User: How does an antibody grip a site made of small helix residues, a β-strand and a few acidic side chains? The target is an HMA domain-containing protein from Lysobacter.

Target: MGHLPAPAGSPRSHDMLFDIATLKDEAAAGAIAQAILARDPAAQITVQLANRRVKVQGGELSEDDVLQAISAAGHIAVEAPPHSGEGSTCCGGCGG

Starting Fv: VH: EVQLQQSGPGLVKPSQTLSLTCAISGDSEGNFSGFTNWIRQSPSRGLEWLGRTLYRGYWLNDYAVSVKSRITINPDTSKNQFSLQLNSVTPEDTAVYYCARGIPAYPGSYLYDYFGVWGQGTMVTVSS VL: QAVVTQPASVSGSPGQSITISCTGTSSDDIRDRYVSWYQQHPGKAPKLIIYEDRPRSSGISYRFSGSKSGNTASLTISGLQAEDEANYYCSSYNGGQSFGGGTKVTVL

A model of the two together, with the target as the first chain:
């Protein structure tokens, strides 16, 4: 049995957010986004360069699957909790 | 020919979220041929660029460092619109907010560093 | 990032030429970067006049000209007219935009 794509324009309250310290330029952004889309073409991906953060909405992958896709692109991501706005950086003691 | 029409509330209480929308019309090439910048203007800070969004098969958002922890810019391609959310506002966020697009350079491409088309502006007051 | 400075005001009589300067805060900040200029009348959105140092935006009178020498960009308005009375802003691109503080032009 197949699955149905998520409805367009209906974001969930629990978007997946990932902090990626090596997300420094557009080339890195493209590589990460392509790796996720290869596994989940229905995903809506937003890259925030200033925050070094990727948001994934509307797809079928779990957080662990997305982390594996990012690792396959040569980057290391950690899950980020939701905050007010899309930006947040951990302090220097958090791994940064 | 391309026009930007802004909407959203003009009064927001401190600590709440400012939300504005910019609707694009007159662009037969679709929403993805350009991108929306958000810029604000106040007497104390002058003109201040806040950020932008651009589609590259995924959304690429650039935010000004000064607001990167509080800002979200969201495209809505089904409505030809872009929104601004600015969280945890204070009276220092009182300003006229504009959306703007770059000037066309060639089909499907804009010079995004130069704001050739502006919305009409939305005065937002942050006050209790 | 580049911080650009402008004089607070410039004035001239009708028919004269005036020049508004826009100076980077270090010798390299706008020398290797493009500068744009915007006109703003009271209560209205800014309007692009000049981009990439020299070219005029569509529909802009050739009375407006842009130039850059070293770390200083200039907007010159020749044949000054009453409708040129407005605020003028320069901007430099550096992965984002930095705007000057604006120059009020008064037509005497």
């Amino acid at each position: 049995m197949g699955h149905l794509p998520a409805p367009a324009g209906s974001p969930r309250s629990h978007d997946m957010l990932f902090d990626i310290a090596t997300l420094k330029d557009e080339a890195a952004a493209g590589a990460i986004a392509q790796a996720i889309l290869a596994r989940d073409p229905a995903a809506q991906i937003t890259v925030q360069l200033a925050n070094r953060r990727v948001k994934v909405q509307g797809g079928e992958l779990s957080e662990d699957d997305v982390l594996q896709a990012i690792s396959a692109a040569g980057h290391i991501a950690v899950e980020a909790p939701p905050h007010s706005g899309e930006g947040s950086t951990c302090c220097g003691g958090c791994g940064g | 020919e391309v026009q930007l029409q802004q909407s959203g509330p003009g009064l927001v209480k401190p600590s709440q979220t400012l939300s504005l929308t910019c609707a694009i019309s007159g662009d037969s090439e679709g929403n993805f041929s350009g991108f929306t910048n958000w810029i604000r203007q106040s007497p104390s800070r002058g003109l201040e660029w806040l950020g932008r969004t651009l589609y590259r098969g995924y959304w690429l958002n650039d935010y000004a460092v000064s607001v990167k922890s509080r800002i979200t810019i969201n495209p809505d391609t089904s409505k030809n619109q872009f929104s601004l959310q600015l969280n945890s506002v204070t009276p220092e966020d009182t300003a006229v907010y504009y959306c703007a697009r770059g000037i066309p350079a060639y089909p499907g491409s804009y010079l995004y560093d130069y704001f050739g088309v502006w919305g009409q502006g939305t005065m937002v007051t942050v006050s209790s | 990032q580049a911080v650009v400075t402008q004089p607070a005001s410039v004035s001239g009589s009708p028919g004269q030429s005036i020049t508004i300067s826009c100076t980077g805060t270090s010798s390299d900040d706008i020398r290797d970067r493009y500068v744009s200029w915007y006109q703003q009348h009271p209560g209205k959105a800014p309007k692009l006049i000049i981009y990439e140092d020299r070219p005029r935006s569509s529909g802009i009178s050739y009375r407006f000209s842009g130039s850059k020498s070293g770390n200083t960009a200039s907007l010159t308005i020749s044949g000054l007219q009453a409708e040129d009375e407005a605020n003028y802003y320069c901007s430099s691109y550096n992965g984002g935009q930095s705007f000057g503080g604006g120059t009020k032009v008064t037509v005497l």

Model: Small residues call for close packing, a strand for backbone partners, and acids for hydrogen-bond donors. At the start, heavy CDR-H2 pairs with target I45, V47 and L49, while heavy Y58 lies against the helix. All structures here are computed, and every binding outcome is a prediction drawn from them, not a measurement. Numbering is sequential along each chain, and the template is the best design so far.

User: If heavy R56→S/G57→S were made, would binding suffer?

Model: Yes, it is predicted to suffer. Heavy R56 forms a salt bridge with target E26, and heavy G57 grazes target L37. The variant has no reliable pose. Lost charge or lost glycine flexibility could be responsible, but this step cannot separate them.

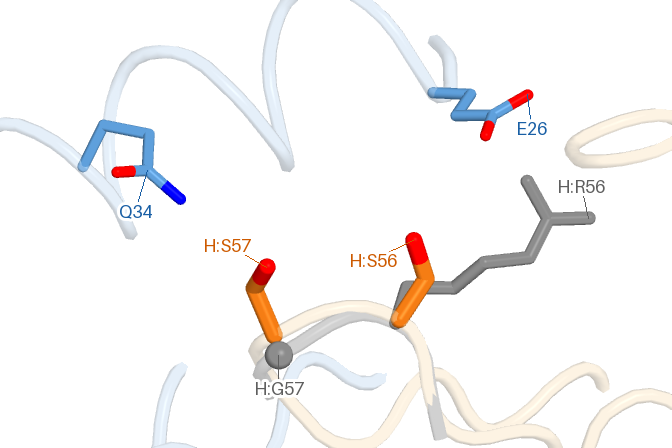
Heavy R56→S/G57→S near target E26 and Q34, with old side chains gray, new ones orange and target residues blue. These views use one predicted model apiece and draw its polar contacts as dashes; the text counts only contacts that most of the models share.

User: Does heavy N61→S undermine what the template does well?

Model: Yes, predicted binding weakens. Serine keeps the backbone hydrogen bonds to target V47 and L49 and even adds contact with Q48, so the contacts do not explain the decline.

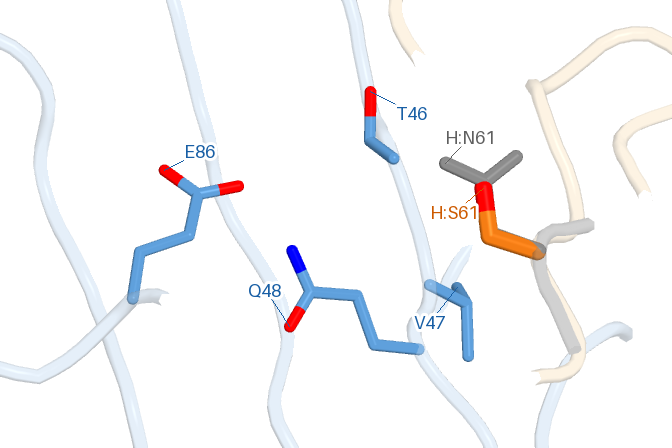
Heavy N61→S beside target T46, V47, Q48 and E86.

User: How's binding affected by heavy P107→H?

Model: Positively, in the prediction, and this becomes the template. Neither residue makes steady contact with the target. Removing proline may let CDR-H3 settle differently, though that is an inference.

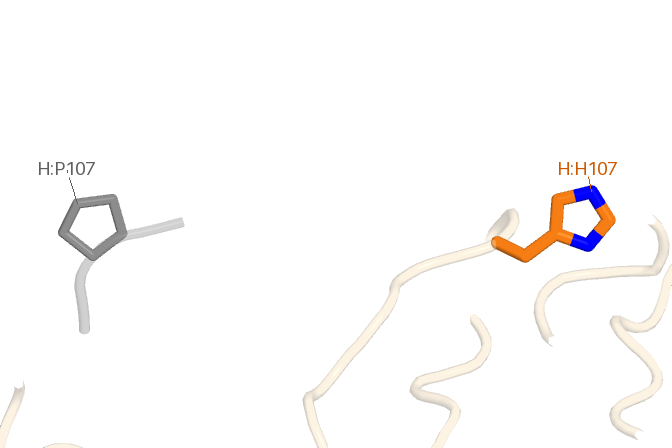
Heavy P107→H, with the old binder overlaid on the new pose and no target residue nearby.

User: Would binding suffer with heavy L111→F?

Model: No, it is expected to hold about steady, and the template stays. Leucine rests against target E26, while phenylalanine finds no lasting contact, so that packing seems dispensable here.

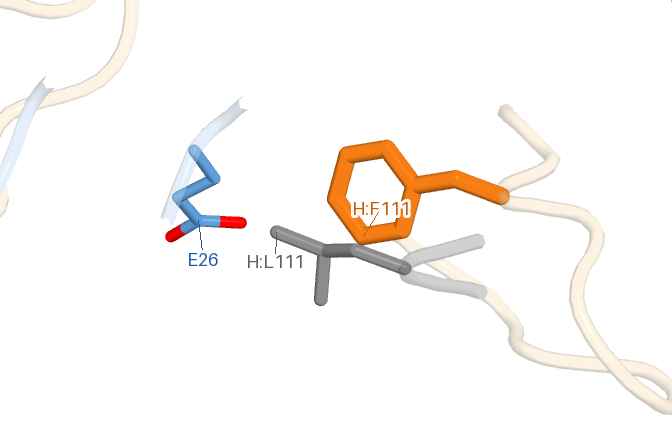
Heavy L111→F near target E26.

User: Does heavy R52→Y/Y58→T/L111→S undermine the template?

Model: Yes, predicted binding falls sharply, and the pose is uncertain. In the template, heavy R52 has no steady target contact, L111 touches target E26, and Y58 covers target A29, G30, A33, I45 and V47. Threonine is probably too small to span helix and strand, but the three mutations are not tested apart.

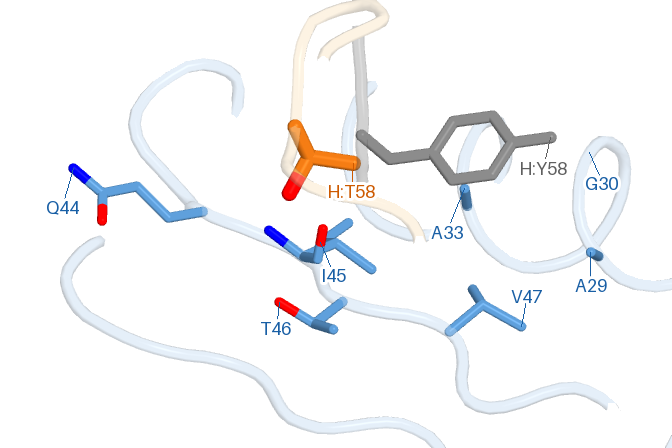
Heavy Y58→T overlaid on the earlier pose, by target A29, G30, A33 and Q44 through V47.

User: What does heavy G34→L do to binding?

Model: It lowers predicted binding. This CDR-H1 position has no stable target contact before or after, and heavy K68 gains a hydrogen bond to the backbone of target A50. The contacts leave the loss unexplained; leucine may crowd the antibody's own loops.

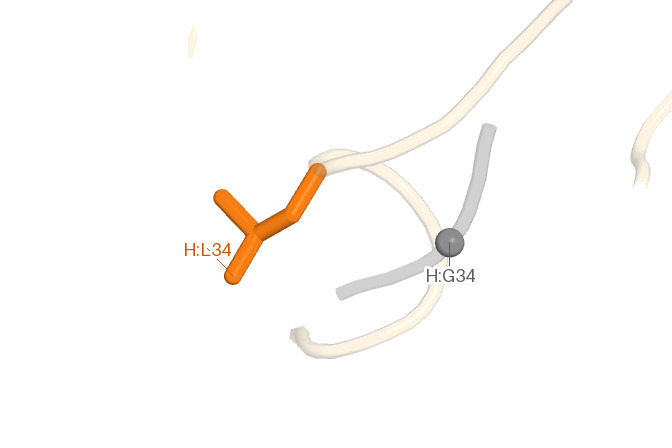
Heavy G34→L, with the old binder overlaid on the new pose and no target residue nearby.

User: If heavy W59→E were made, would binding suffer?

Model: Yes, by the prediction. Glutamate keeps the backbone bonds to target I45 and V47 and the packing on T46, but the pose shifts, and heavy K68 loses its packing on target A50 and its bond to N51. The large ring may help seat the paired strands.

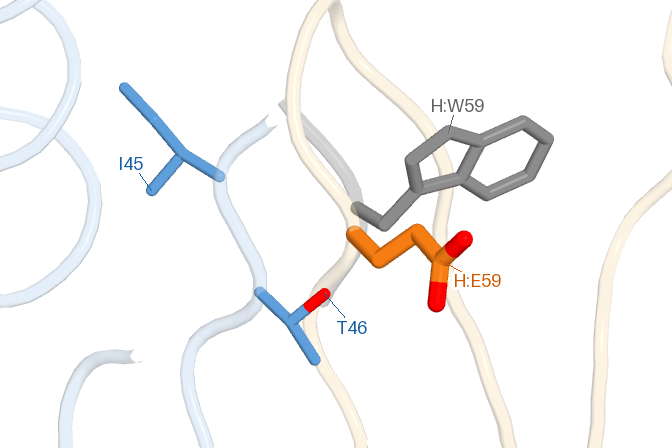
Heavy W59→E beside target I45 and T46.

User: Does heavy A105→R/Y106→E undermine the template?

Model: No, it is predicted to build on it, and both mutations carry forward. Neither CDR-H3 position holds the target, before or after. Heavy K68 gains a bond to the backbone of target A50, but it does so with heavy G34→L too, so an indirect effect on the loop seems more plausible.

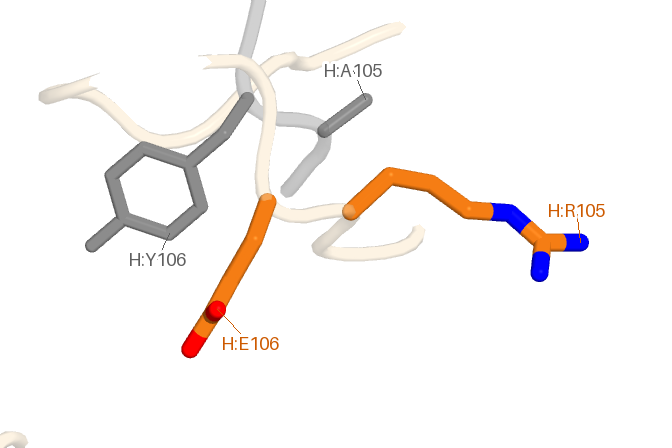
Heavy A105→R/Y106→E, with no target residue close enough to draw.

User: How's binding affected by heavy N61→L/S109→N with light Y93→H?

Model: Positively, as modelled, making this the new template. Heavy L61 keeps the backbone pairing and extends its packing from target Q48 to P7 and T46. Heavy N109, where serine had no steady contact, packs on target D25 and A27 and forms backbone bonds with E26 and A27. Light H93 hydrogen-bonds to target E26, which tyrosine only brushed.

The pose shifts too. Heavy Y110 reaches target D25, and heavy D62 meets target L49 while nearing the like charge of E26. Heavy L60, Y63 and K68 lose contacts with target E26, Q48 and N51, respectively. No single mutation can take the credit.

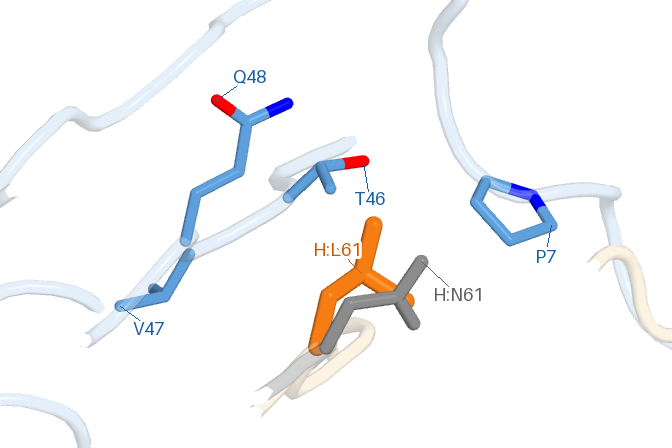
Heavy N61→L by target P7, T46, V47 and Q48, with the old binder overlaid on the new pose.

User: Would binding suffer under heavy G57→R/L61→I/L111→P?

Model: Yes, the predicted loss is large. Arginine packs on target L37, which glycine only grazes, but isoleucine gives up target P7 and Q48, and proline leaves E26. The pose moves, and heavy N109 loses target D25. Isoleucine's branching may fit poorly and proline may distort CDR-H3, though neither is isolated.

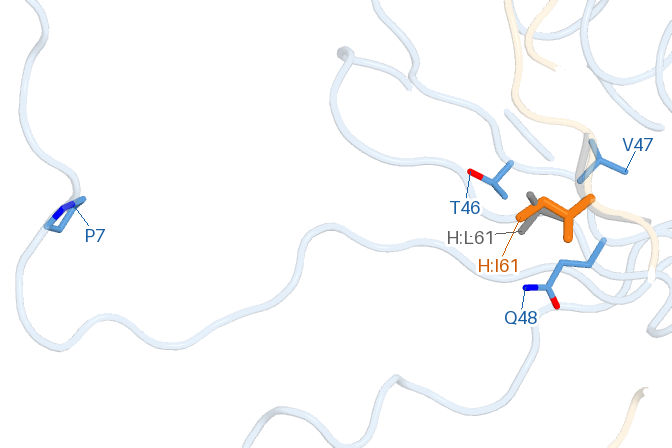
Heavy L61→I beside target P7, T46, V47 and Q48.

User: Does heavy Y55→W/Y58→I/W59→M undermine the template?

Model: Yes, severely, in the prediction. Heavy Y55 packs on target L4 and P5, and tryptophan there loses both. Isoleucine keeps only target A33 and I45 from the patch under heavy Y58. Methionine preserves strand pairing and T46 packing, but drops heavy W59's hold on target P5, A6 and P7. The pose shifts, and light H93 loses its bond to target E26. Together, the original rings seem to cover surface that these replacements cannot.

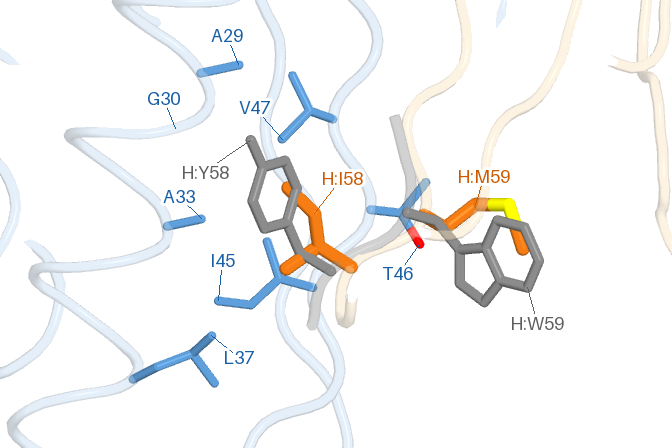
Heavy Y58→I/W59→M by target A29, G30, A33, L37 and I45 through V47.

User: How does binding respond to heavy Y58→R/L111→D?

Model: Predicted binding drops steeply, with no trustworthy pose. Arginine would bring charge to tyrosine's nonpolar patch, and aspartate would put an acid where leucine touches target E26. Either mismatch could contribute.

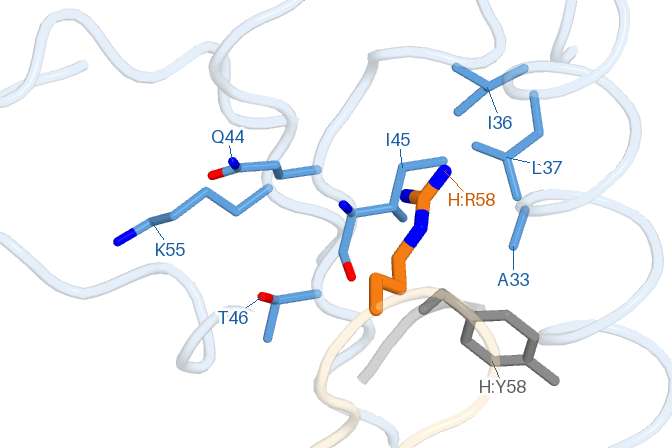
Heavy Y58→R overlaid on the earlier pose, by target A33, I36, L37, Q44, I45, T46 and K55.

User: If light H93→F were made, would binding suffer?

Model: Yes, it is expected to. Histidine hydrogen-bonds to target E26, whereas phenylalanine has no side-chain donor and only skims it. This lone mutation suggests that the polar contact matters.

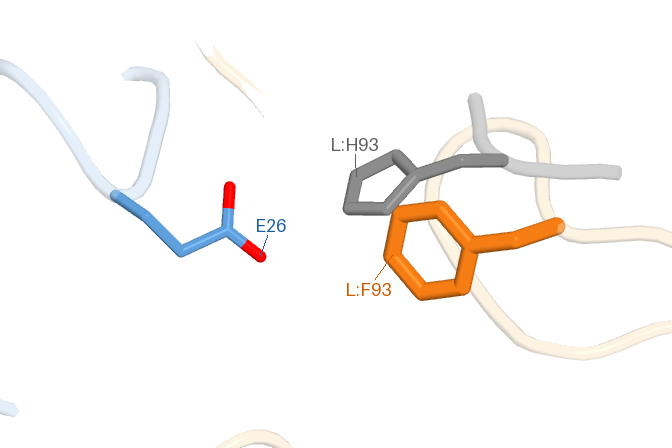
Light H93→F beside target E26.

User: Does heavy R52→A undermine the template?

Model: No, it roughly keeps pace in predicted binding, and the template stays. Heavy R52 by now forms a salt bridge with target E26. Alanine loses it, while heavy D62 gains a bond to the backbone of target A50. The bridge appears expendable, or its loss is offset.

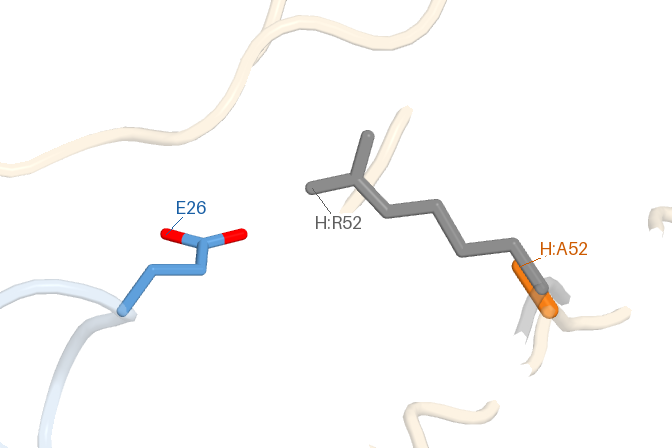
Heavy R52→A near target E26.

User: How's binding affected by heavy L61→V/L111→N?

Model: Very negatively, as computed. Valine keeps the backbone bonds and target Q48 but loses P7 and T46, and asparagine loses target E26. In the shifted pose, heavy D62 leaves target L49 and heavy N109 leaves target D25, although heavy R56 gains a salt bridge to target E26. Valine's shorter reach may matter, but the second mutation clouds that reading.

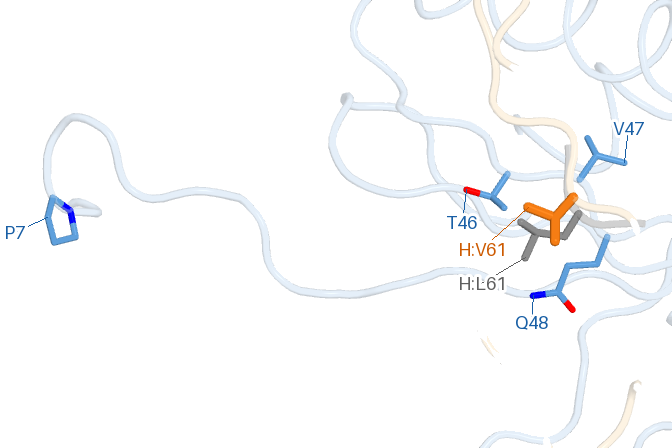
Heavy L61→V beside target P7, T46, V47 and Q48.

User: Which design comes out best, and what does this target want?

Model: The best carries heavy N61→L/A105→R/Y106→E/P107→H/S109→N and light Y93→H. It has a confidently modelled interface and far better predicted binding than the start.

Final Fv: VH: EVQLQQSGPGLVKPSQTLSLTCAISGDSEGNFSGFTNWIRQSPSRGLEWLGRTLYRGYWLLDYAVSVKSRITINPDTSKNQFSLQLNSVTPEDTAVYYCARGIPREHGNYLYDYFGVWGQGTMVTVSS VL: QAVVTQPASVSGSPGQSITISCTGTSSDDIRDRYVSWYQQHPGKAPKLIIYEDRPRSSGISYRFSGSKSGNTASLTISGLQAEDEANYYCSSHNGGQSFGGGTKVTVL

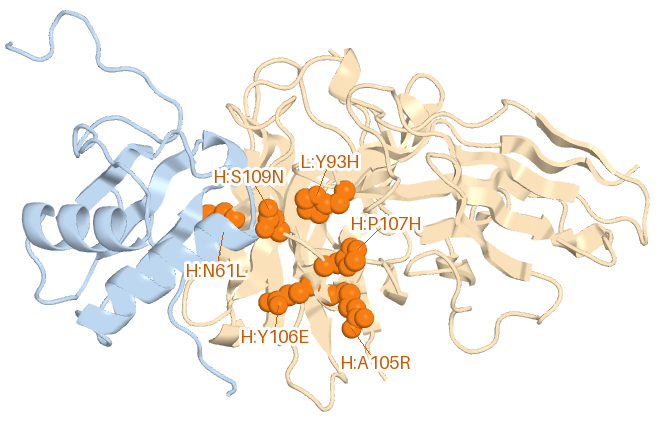
The final complex, with the target pale blue, the binder pale orange and the mutated side chains as orange spheres.

The predictions favor backbone pairing from heavy 59 and 61 to target I45, V47 and L49, supported by broad nonpolar side chains. Heavy Y58 spans helix and strand, while heavy Y55, W59 and L61 cover the target's N-terminal loop. Around target D25 to A27, they favor polar partners: a donor such as histidine at light 93, with heavy N109 supplying backbone bonds. Heavy R105, E106 and H107 belong to the favored loop despite lacking steady target contacts.

They disfavor serine at heavy 61, glutamate at heavy 59, leucine at heavy 34 and phenylalanine at light 93. With less certainty, because the mutations come in groups, they also argue against replacing heavy G57 or Y58, β-branched residues at heavy 61, and polar residues or proline at heavy 111.